The starting design was a nanobody (VHH) directed at a bacterial DUF2505 domain-containing protein.

Target sequence: MRLHVDQRFARVTLERFIASYFSEDFNDAAAAVSGLKSRKLVEERVEPDGTRVRRMRMEPSARIPPPIDRVVGKEHVTWDEVQRYDPVGHVLRFHVESRAHERVRMEGVIRFVAAGDGVRRIIDGELTIRAPLGLGAVIERFVVAETDRGYRRMGEFLQRWLDEHAPPAA

Starting nanobody: QVQLVESGGGLVQAGGSLRLSCAASGSLSSFKNVGWYRQAPGKQRDFLAVIFGGGSTFYADSVKGRFTISRDNAKNTAYLQMNSLKVEDTAVYYCAAGPDDSDEADYWGQGTQVTVSS

Here is the predicted structure of the unmutated complex.
């Protein structure tokens, strides 16, 4: 099932947006807003072509609810998001890794574009879930809706964060 | 292979209650996960509720708080308790069962009619 989020941020340069978006301080503060106990960078490397490869580890603040817990298991409360960021094109390609990888696939692309006095963040993702009784599509719809809402809330928080943590761009 | 037979449908007034049963026979290895679905005339089949082999449940938002899925493993039967019924709940109700392995076939009952009158 596809996900699409297009969100505009004001009063920020692209460079400052990217620096804040990837910062540990923002990601720590954003965890609570996103329903996460933690959101941590656990590994980062730069490839010879300049691509930044980042591994972000997420831990939920609450138990994974049914029926998602039947797909990912109650024992696997953490997952990783592996990010491949192109600093020239400002394109982030991501996929999710977890012990449920045979039943759950989540991947996508995030584009960061300078727009007016700020930035557009455009997210295109795809979620595929295999579940008994044809429940994959039902769970996908639920998770996509929650993910969309989570991205919008994180974005609203990021705008406040940017306004609070740096002087106005102009 | 498992055979599924629904029962407990009928005519009920709005605000009333019904309990549907889904009795399984044959090869019970596929009676691991059980779901309830419904189809109104001219509409697509809608998911309502599921109970997994471990006992966890999940409900569609439209029925959450009004419907309860349960099972009795000794009787190889699953139930859908439907309370606070509305006219829009009028449909044919189906149970479905399947194993944990999503590559294996799911099995469907013949359906039972539920009609809610105002």
């Amino acid at each position: 099932m596809r996900l699409h989020v297009d969100q505009r941020f004001a009063r920020v340069t692209l460079e400052r947006f990217i620096a804040s978006y990837f910062s540990e301080d923002f990601n720590d503060a954003a965890a609570a807003v996103s329903g996460l106990k933690s959101r941590k960078l656990v590994e980062e490397r730069v490839e010879p072509d300049g691509t930044r490869v980042r591994r972000m580890r997420m831990e939920p603040s609450a138990r994974i609810p049914p029926p998602i817990d039947r797909v990912v298991g109650k024992e696997h409360v953490t997952w990783d998001e592996v990010q491949r960021y192109d600093p020239v094109g400002h394109v982030l390609r991501f996929h999710v890794e977890s012990r449920a990888h045979e039943r759950v696939r989540m991947e996508g692309v995030i584009r960061f574009v300078a727009a007016g006095d700020g930035v557009r963040r455009i997210i295109d993702g795809e979620l595929t879930i295999r579940a008994p009784l044809g429940l994959g599509a039902v769970i996908e719809r639920f998770v996509v809706a929650e993910t969309d809402r989570g991205y919008r809330r994180m974005g609203e928080f990021l705008q406040r964060w940017l306004d609070e943590h740096a002087p106005p761009a102009a | 292979q498992v055979q599924l037979v629904e029962s407990g449908g009928g005519l009920v007034q709005a605000g009333g209650s019904l309990r549907l049963s889904c009795a399984a026979s044959g090869s019970l290895s596929s009676f691991k996960n059980v779901g309830w679905y419904r189809q109104a005339p001219g509409k697509q089949r809608d998911f309502l509720a599921v109970i997994f082999g471990g006992g966890s449940t999940f409900y569609a938002d439209s029925v959450k708080g009004r419907f309860t899925i349960s099972r009795d493993n000794a009787k190889n039967t699953a139930y859908l308790q439907m309370n606070s019924l509305k006219v829009e709940d009028t449909a044919v109700y189906y149970c479905a069962a399947g194993p944990d392995d999503s590559d294996e076939a799911d099995y469907w009952g013949q359906g039972t009619q539920v009609t809610v009158s105002s």

The nanobody sat across a target loop carrying P132 and L133 and the helical residues P67, R70, L135 and V138. Its F47, V50, F52 and F58 supplied hydrophobic packing, while Y37 and D106 hydrogen-bonded to the backbone of target L133. In CDR3, D100 formed a salt bridge with target R70, and S102 and D103 engaged target R130. Numbering is sequential along each chain and follows no antibody scheme.

All structures and binding outcomes here came from computational prediction, and none was measured. Each mutant was built on the current lead, the best nanobody up to that point.

## Mutant 1: F52Y+D100S

F52 in CDR2 lay against target P67, R70 and L135, and D100 paired with that same arginine. Predicted binding was weaker with these mutations, so the starting design stayed. The mutant could not be placed reliably on the target, and the added hydroxyl, the lost charge or both may have been responsible.

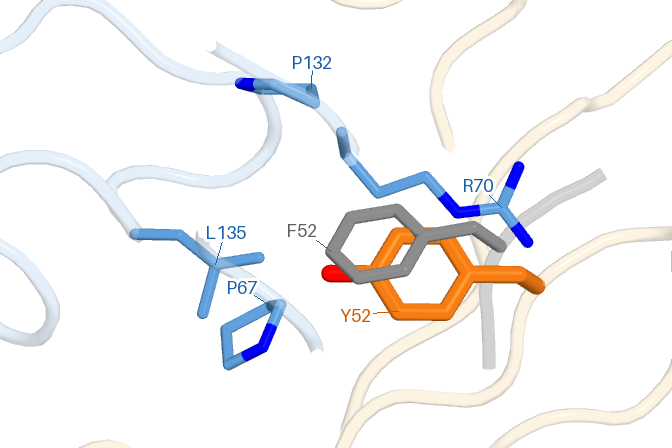
F52Y, with the old side chain in gray, the new one in orange, and target P67, R70, P132 and L135 in blue. Here and below, any dashes link polar atoms that lie close in one sampled model; some don't hold up in repeat predictions, and the text doesn't count them.

## Mutant 2: N33D+G98A

N33 in CDR1 only grazed target R70, P132 and L133, and G98 in CDR3 hardly reached L133. The pair scored above the starting design and became the current lead.

D33 now formed a salt bridge with target R70, and the A98 methyl rested on target P132 and L133. Elsewhere, the nanobody's D100 and D103 lost their salt bridges, and its K32 ended up near the like-charged R70. Charge pairing and closer packing were both plausible gains, but neither mutation was tested alone.

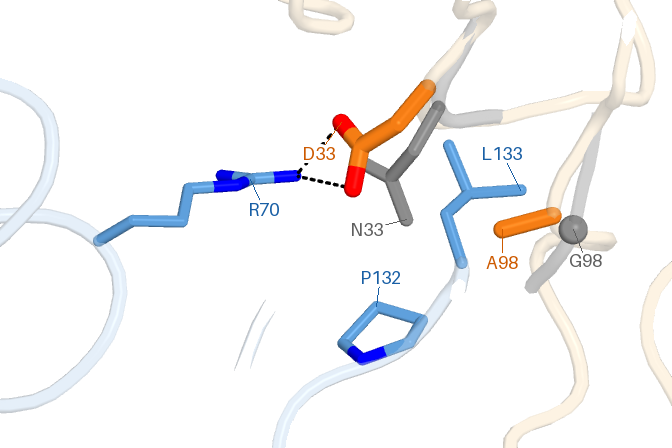
N33D+G98A beside target R70, P132 and L133.

## Mutant 3: F52T

In the current lead, F52 contacted target R70 and L135. Replacing it with threonine made predicted binding far weaker, with no dependable pose. A small, polar side chain probably could not cover the surface that the ring had.

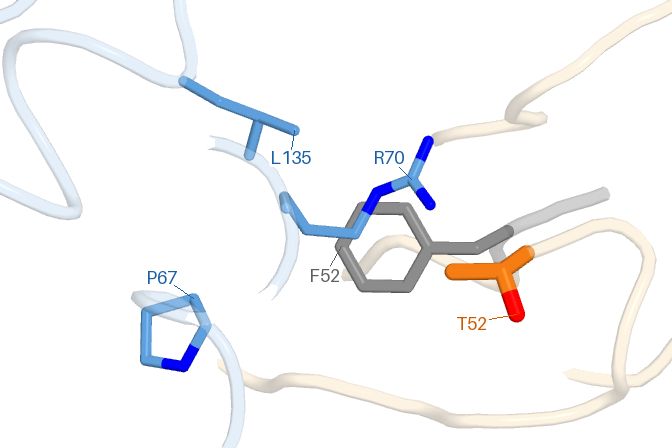
F52T with target P67, R70 and L135.

## Mutant 4: F52L

Leucine offered a nonaromatic, hydrophobic replacement for the same ring against target R70 and L135. It scored far below the current lead, and its placement was uncertain. Together with threonine, this suggested that hydrophobicity was not enough and that the size or flat face of phenylalanine mattered.

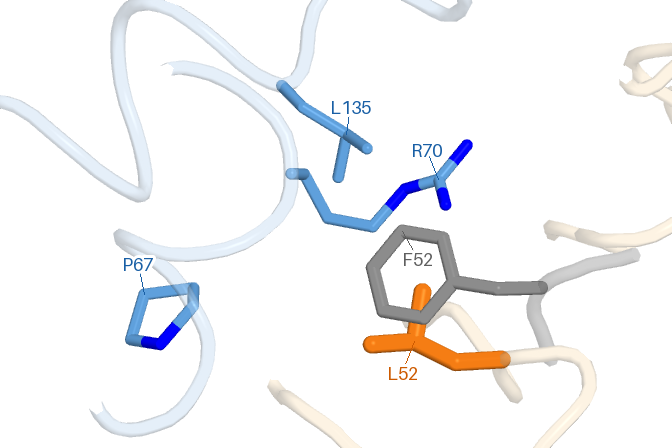
F52L near target P67, R70 and L135.

## Mutant 5: V50Y

V50 in CDR2 was nestled against target L135. With tyrosine there, predicted binding was much weaker. No convincing complex emerged, possibly because the large ring claimed space that L135 needed.

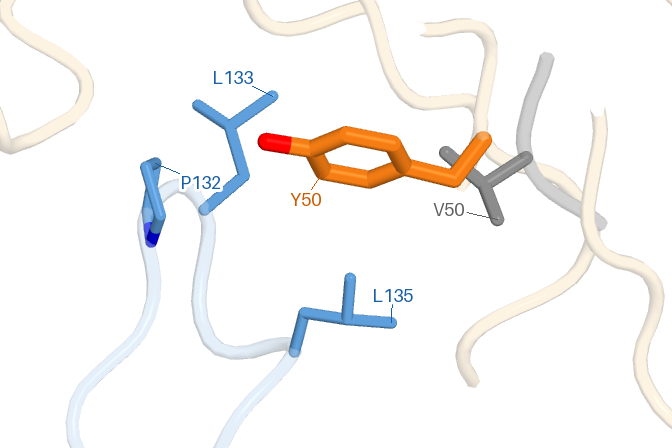
V50Y alongside target P132, L133 and L135.

## Mutant 6: G35F+A97V

G35 in CDR1 and A97 in CDR3 each made only marginal contact with target L133. Enlarging both put the mutant far below the current lead, without a trustworthy pose. Crowding at the interface or within the nanobody could explain this, since a small residue with little contact need not have free space beside it.

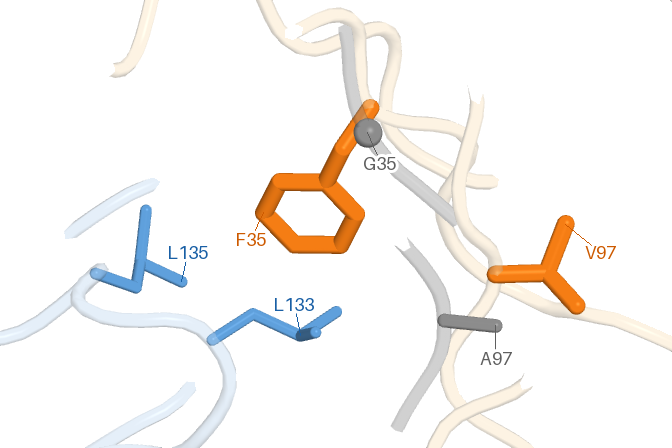
G35F+A97V with target L133 and L135.

## Mutant 7: A98L

A98, which rested on target P132 and L133, was enlarged to leucine. Predicted binding was essentially unchanged, and alanine was kept. Leucine touched the same target residues, so the position apparently had room for extra bulk but gained nothing from it.

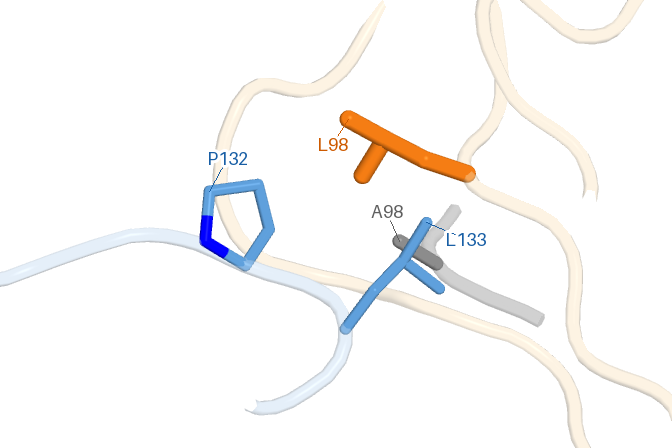
A98L next to target P132 and L133.

## Mutant 8: D106W

D106 in CDR3 both leaned on target L133 and hydrogen-bonded to its backbone. The tryptophan mutant scored far below the current lead and had no reliable binding geometry. An indole cannot accept a hydrogen bond as a carboxylate does, and its bulk may also have obstructed the target loop.

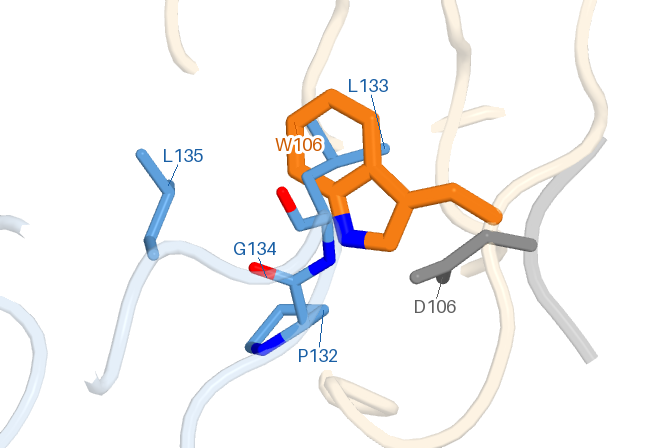
D106W laid onto the earlier design's pose, with target P132, L133, G134 and L135.

## Mutant 9: D33E+F52I

D33 held the salt bridge to target R70, while F52 lay against R70 and L135. Mutating them together left predicted binding far weaker and the pose unresolved. Given the earlier F52 mutants, losing the ring could have sufficed, so this said little about glutamate at position 33.

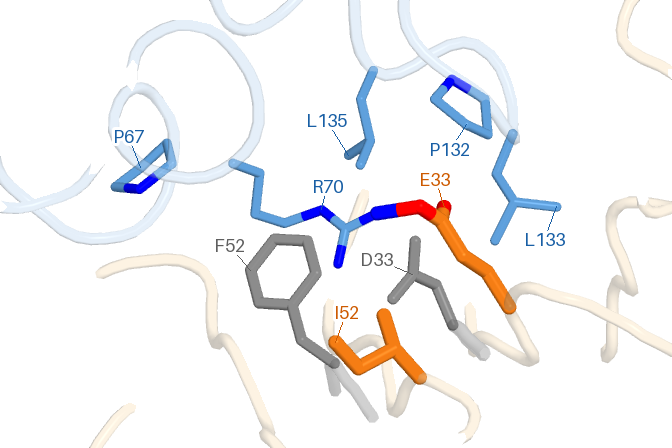
D33E+F52I among target P67, R70, P132, L133 and L135.

## Mutant 10: A96K

A96, at the base of CDR3, just brushed target L133. Lysine there scored far below the current lead. There were no reliable contacts to inspect, but a long, charged side chain would probably be costly to bury beside a leucine.

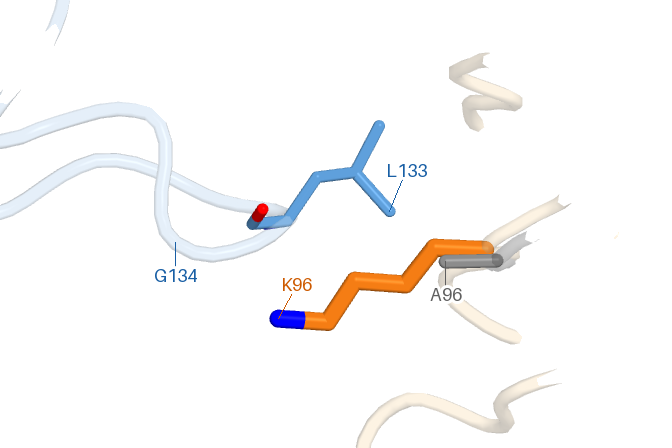
A96K near target L133 and G134.

## Mutant 11: P99Y

P99 in CDR3 had no consistent contact with the target. Predicted binding was stronger with tyrosine, and this mutant became the current lead.

Y99 made no steady contact either, so direct interactions did not explain the gain. Elsewhere, D33 added packing against target R70, S56 hydrogen-bonded to target D69, and F58 reached target V138. Removing proline's backbone restriction may have let the nanobody settle differently.

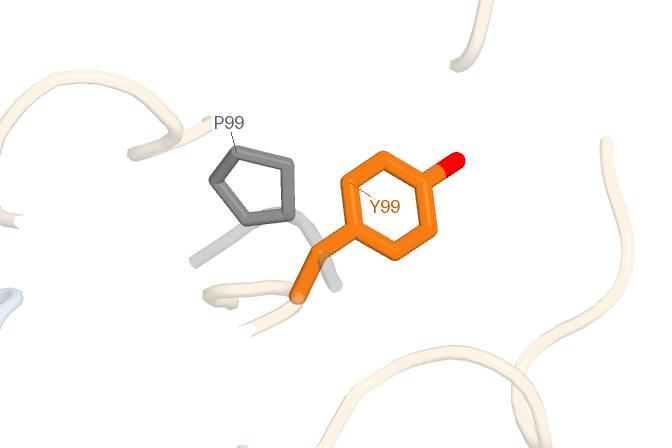
P99Y, with no target residue close enough to be drawn.

## Mutant 12: D33H

D33 now both packed against target R70 and paired with its charge. Histidine scored below the current lead and was dropped.

H33 lay against target P132 instead. The nanobody's Y37, F52 and D103 picked up packing, but S56 lost its hydrogen bond to target D69, F58 left target F142, and A98 left P132. The new packing apparently could not make up for these losses and the missing salt bridge.

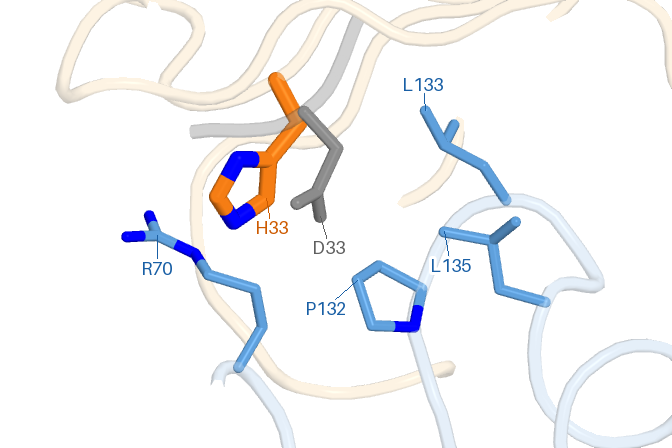
D33H with target R70, P132, L133 and L135.

## Mutant 13: D33Q+D103F

This mutant replaced D33, the partner of target R70, and D103, which only skimmed target A131 and P132. Predicted binding was far weaker, and no credible pose was found. Neutralizing position 33 was a likely contributor, in line with the histidine result, though D103F could have shared the blame.

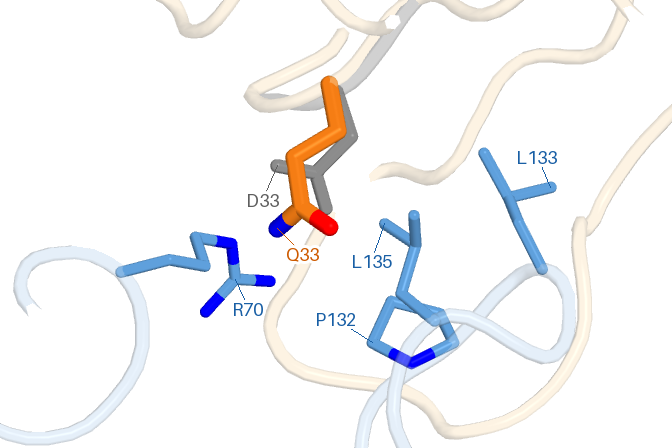
D33Q laid onto the earlier design's pose, with target R70, P132, L133 and L135.

## Mutant 14: S102T

S102 in CDR3 made glancing contact with target P132. Threonine scored about level with the current lead and was not carried forward. Its contact was just as faint, suggesting that the extra methyl had little to engage.

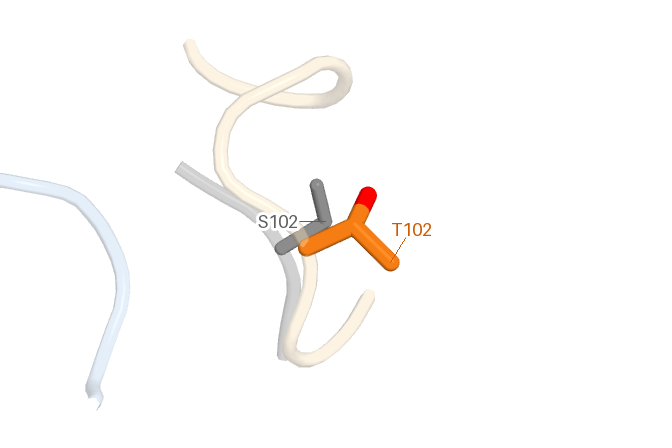
S102T, with no target residue near enough to appear.

## Mutant 15: K32E

K32 in CDR1 held a positive charge close to target R70. Reversing that charge gave stronger predicted binding, and the mutant took over as the current lead.

E32 packed against R70 without a salt bridge of its own, while the nanobody's D100 gained salt bridges to target R70 and R103. The likely benefit was relief of repulsion and a more negative environment around the arginine.

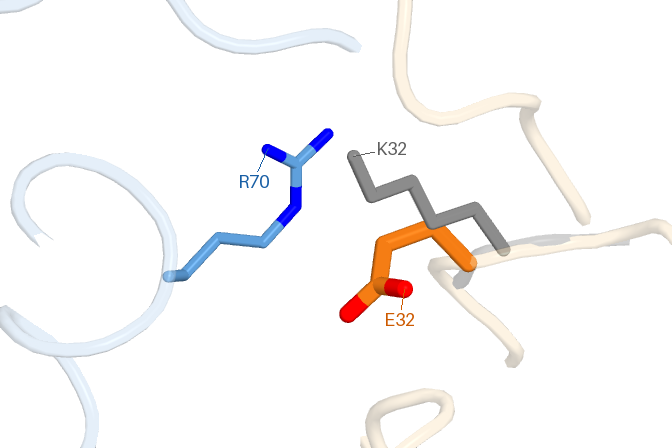
K32E beside target R70.

## Mutant 16: V50S+F58I

V50 contacted target L135, and F58 in CDR2 spanned target P67, V138 and F142. The double mutant fell far below the current lead and could not be positioned with confidence. Both mutations removed nonpolar surface, which probably undermined the hydrophobic patch, but their effects could not be separated.

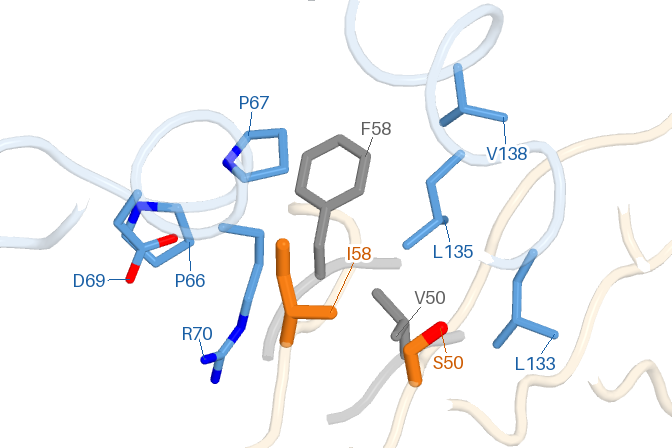
V50S+F58I with target residues including P67, R70, L135 and V138.

## Mutant 17: D100E

D100 formed salt bridges with target R70 and R103. Lengthening it to glutamate made little difference to predicted binding, so aspartate stayed. E100 showed a backbone hydrogen bond to R70 in place of the bridges, which suggested that those particular pairings were dispensable, at least while the negative charge remained.

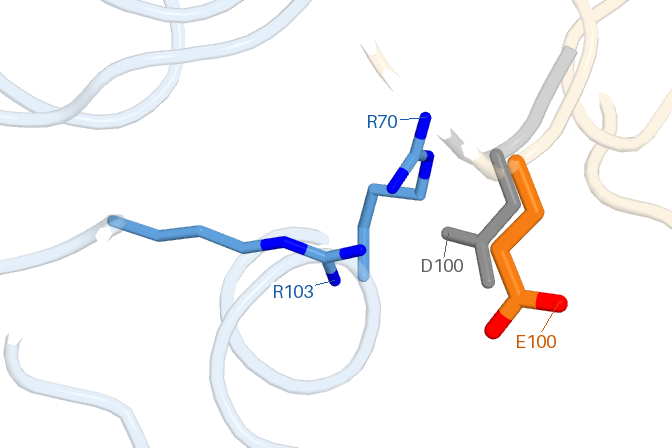
D100E with target R70 and R103.

## The final design and what the predictions favored

The best design was mutant 15, which carried K32E+N33D+G98A+P99Y. It scored far above the starting nanobody, with moderate confidence in its predicted interface.

Final nanobody: QVQLVESGGGLVQAGGSLRLSCAASGSLSSFEDVGWYRQAPGKQRDFLAVIFGGGSTFYADSVKGRFTISRDNAKNTAYLQMNSLKVEDTAVYYCAAAYDDSDEADYWGQGTQVTVSS

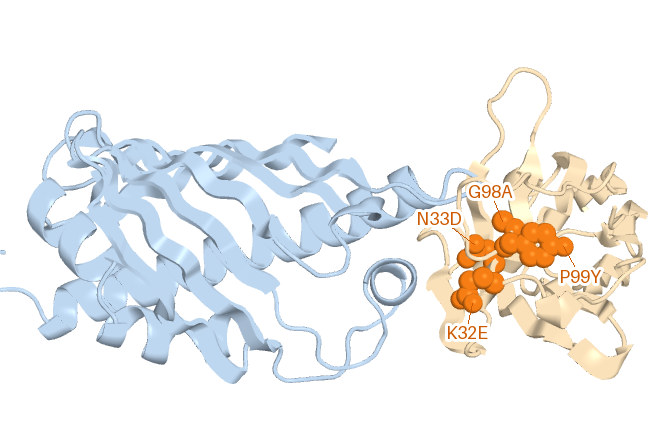
The whole final complex, with the target in pale blue, the nanobody in pale orange and the side chains that differ from the start as orange spheres.

The predictions favored a closely fitted hydrophobic face, made of nanobody F47, V50, F52 and F58, over target P67, L135, V138 and F142. The clearest evidence was for phenylalanine at 52, where leucine and threonine each cost a great deal, and for compact valine over tyrosine at 50.

Around target R70, they favored negative charge, with aspartate at 33 and glutamate at 32. Either acid served at 100. Target L133 was held by hydrogen bonds from Y37 and D106 to its backbone and by packing from A96, A98 and W108. Position 98 accepted alanine or leucine, and tyrosine was preferred to proline at 99, probably for indirect reasons.

The changes to avoid, on these predictions, were a positive charge beside target R70, loss of the acid at 33 or the ring at 52, and large side chains at 50, 96 or 106. Enlarging 35 and 97 together, or trimming 50 and 58 together, was also strongly disfavored.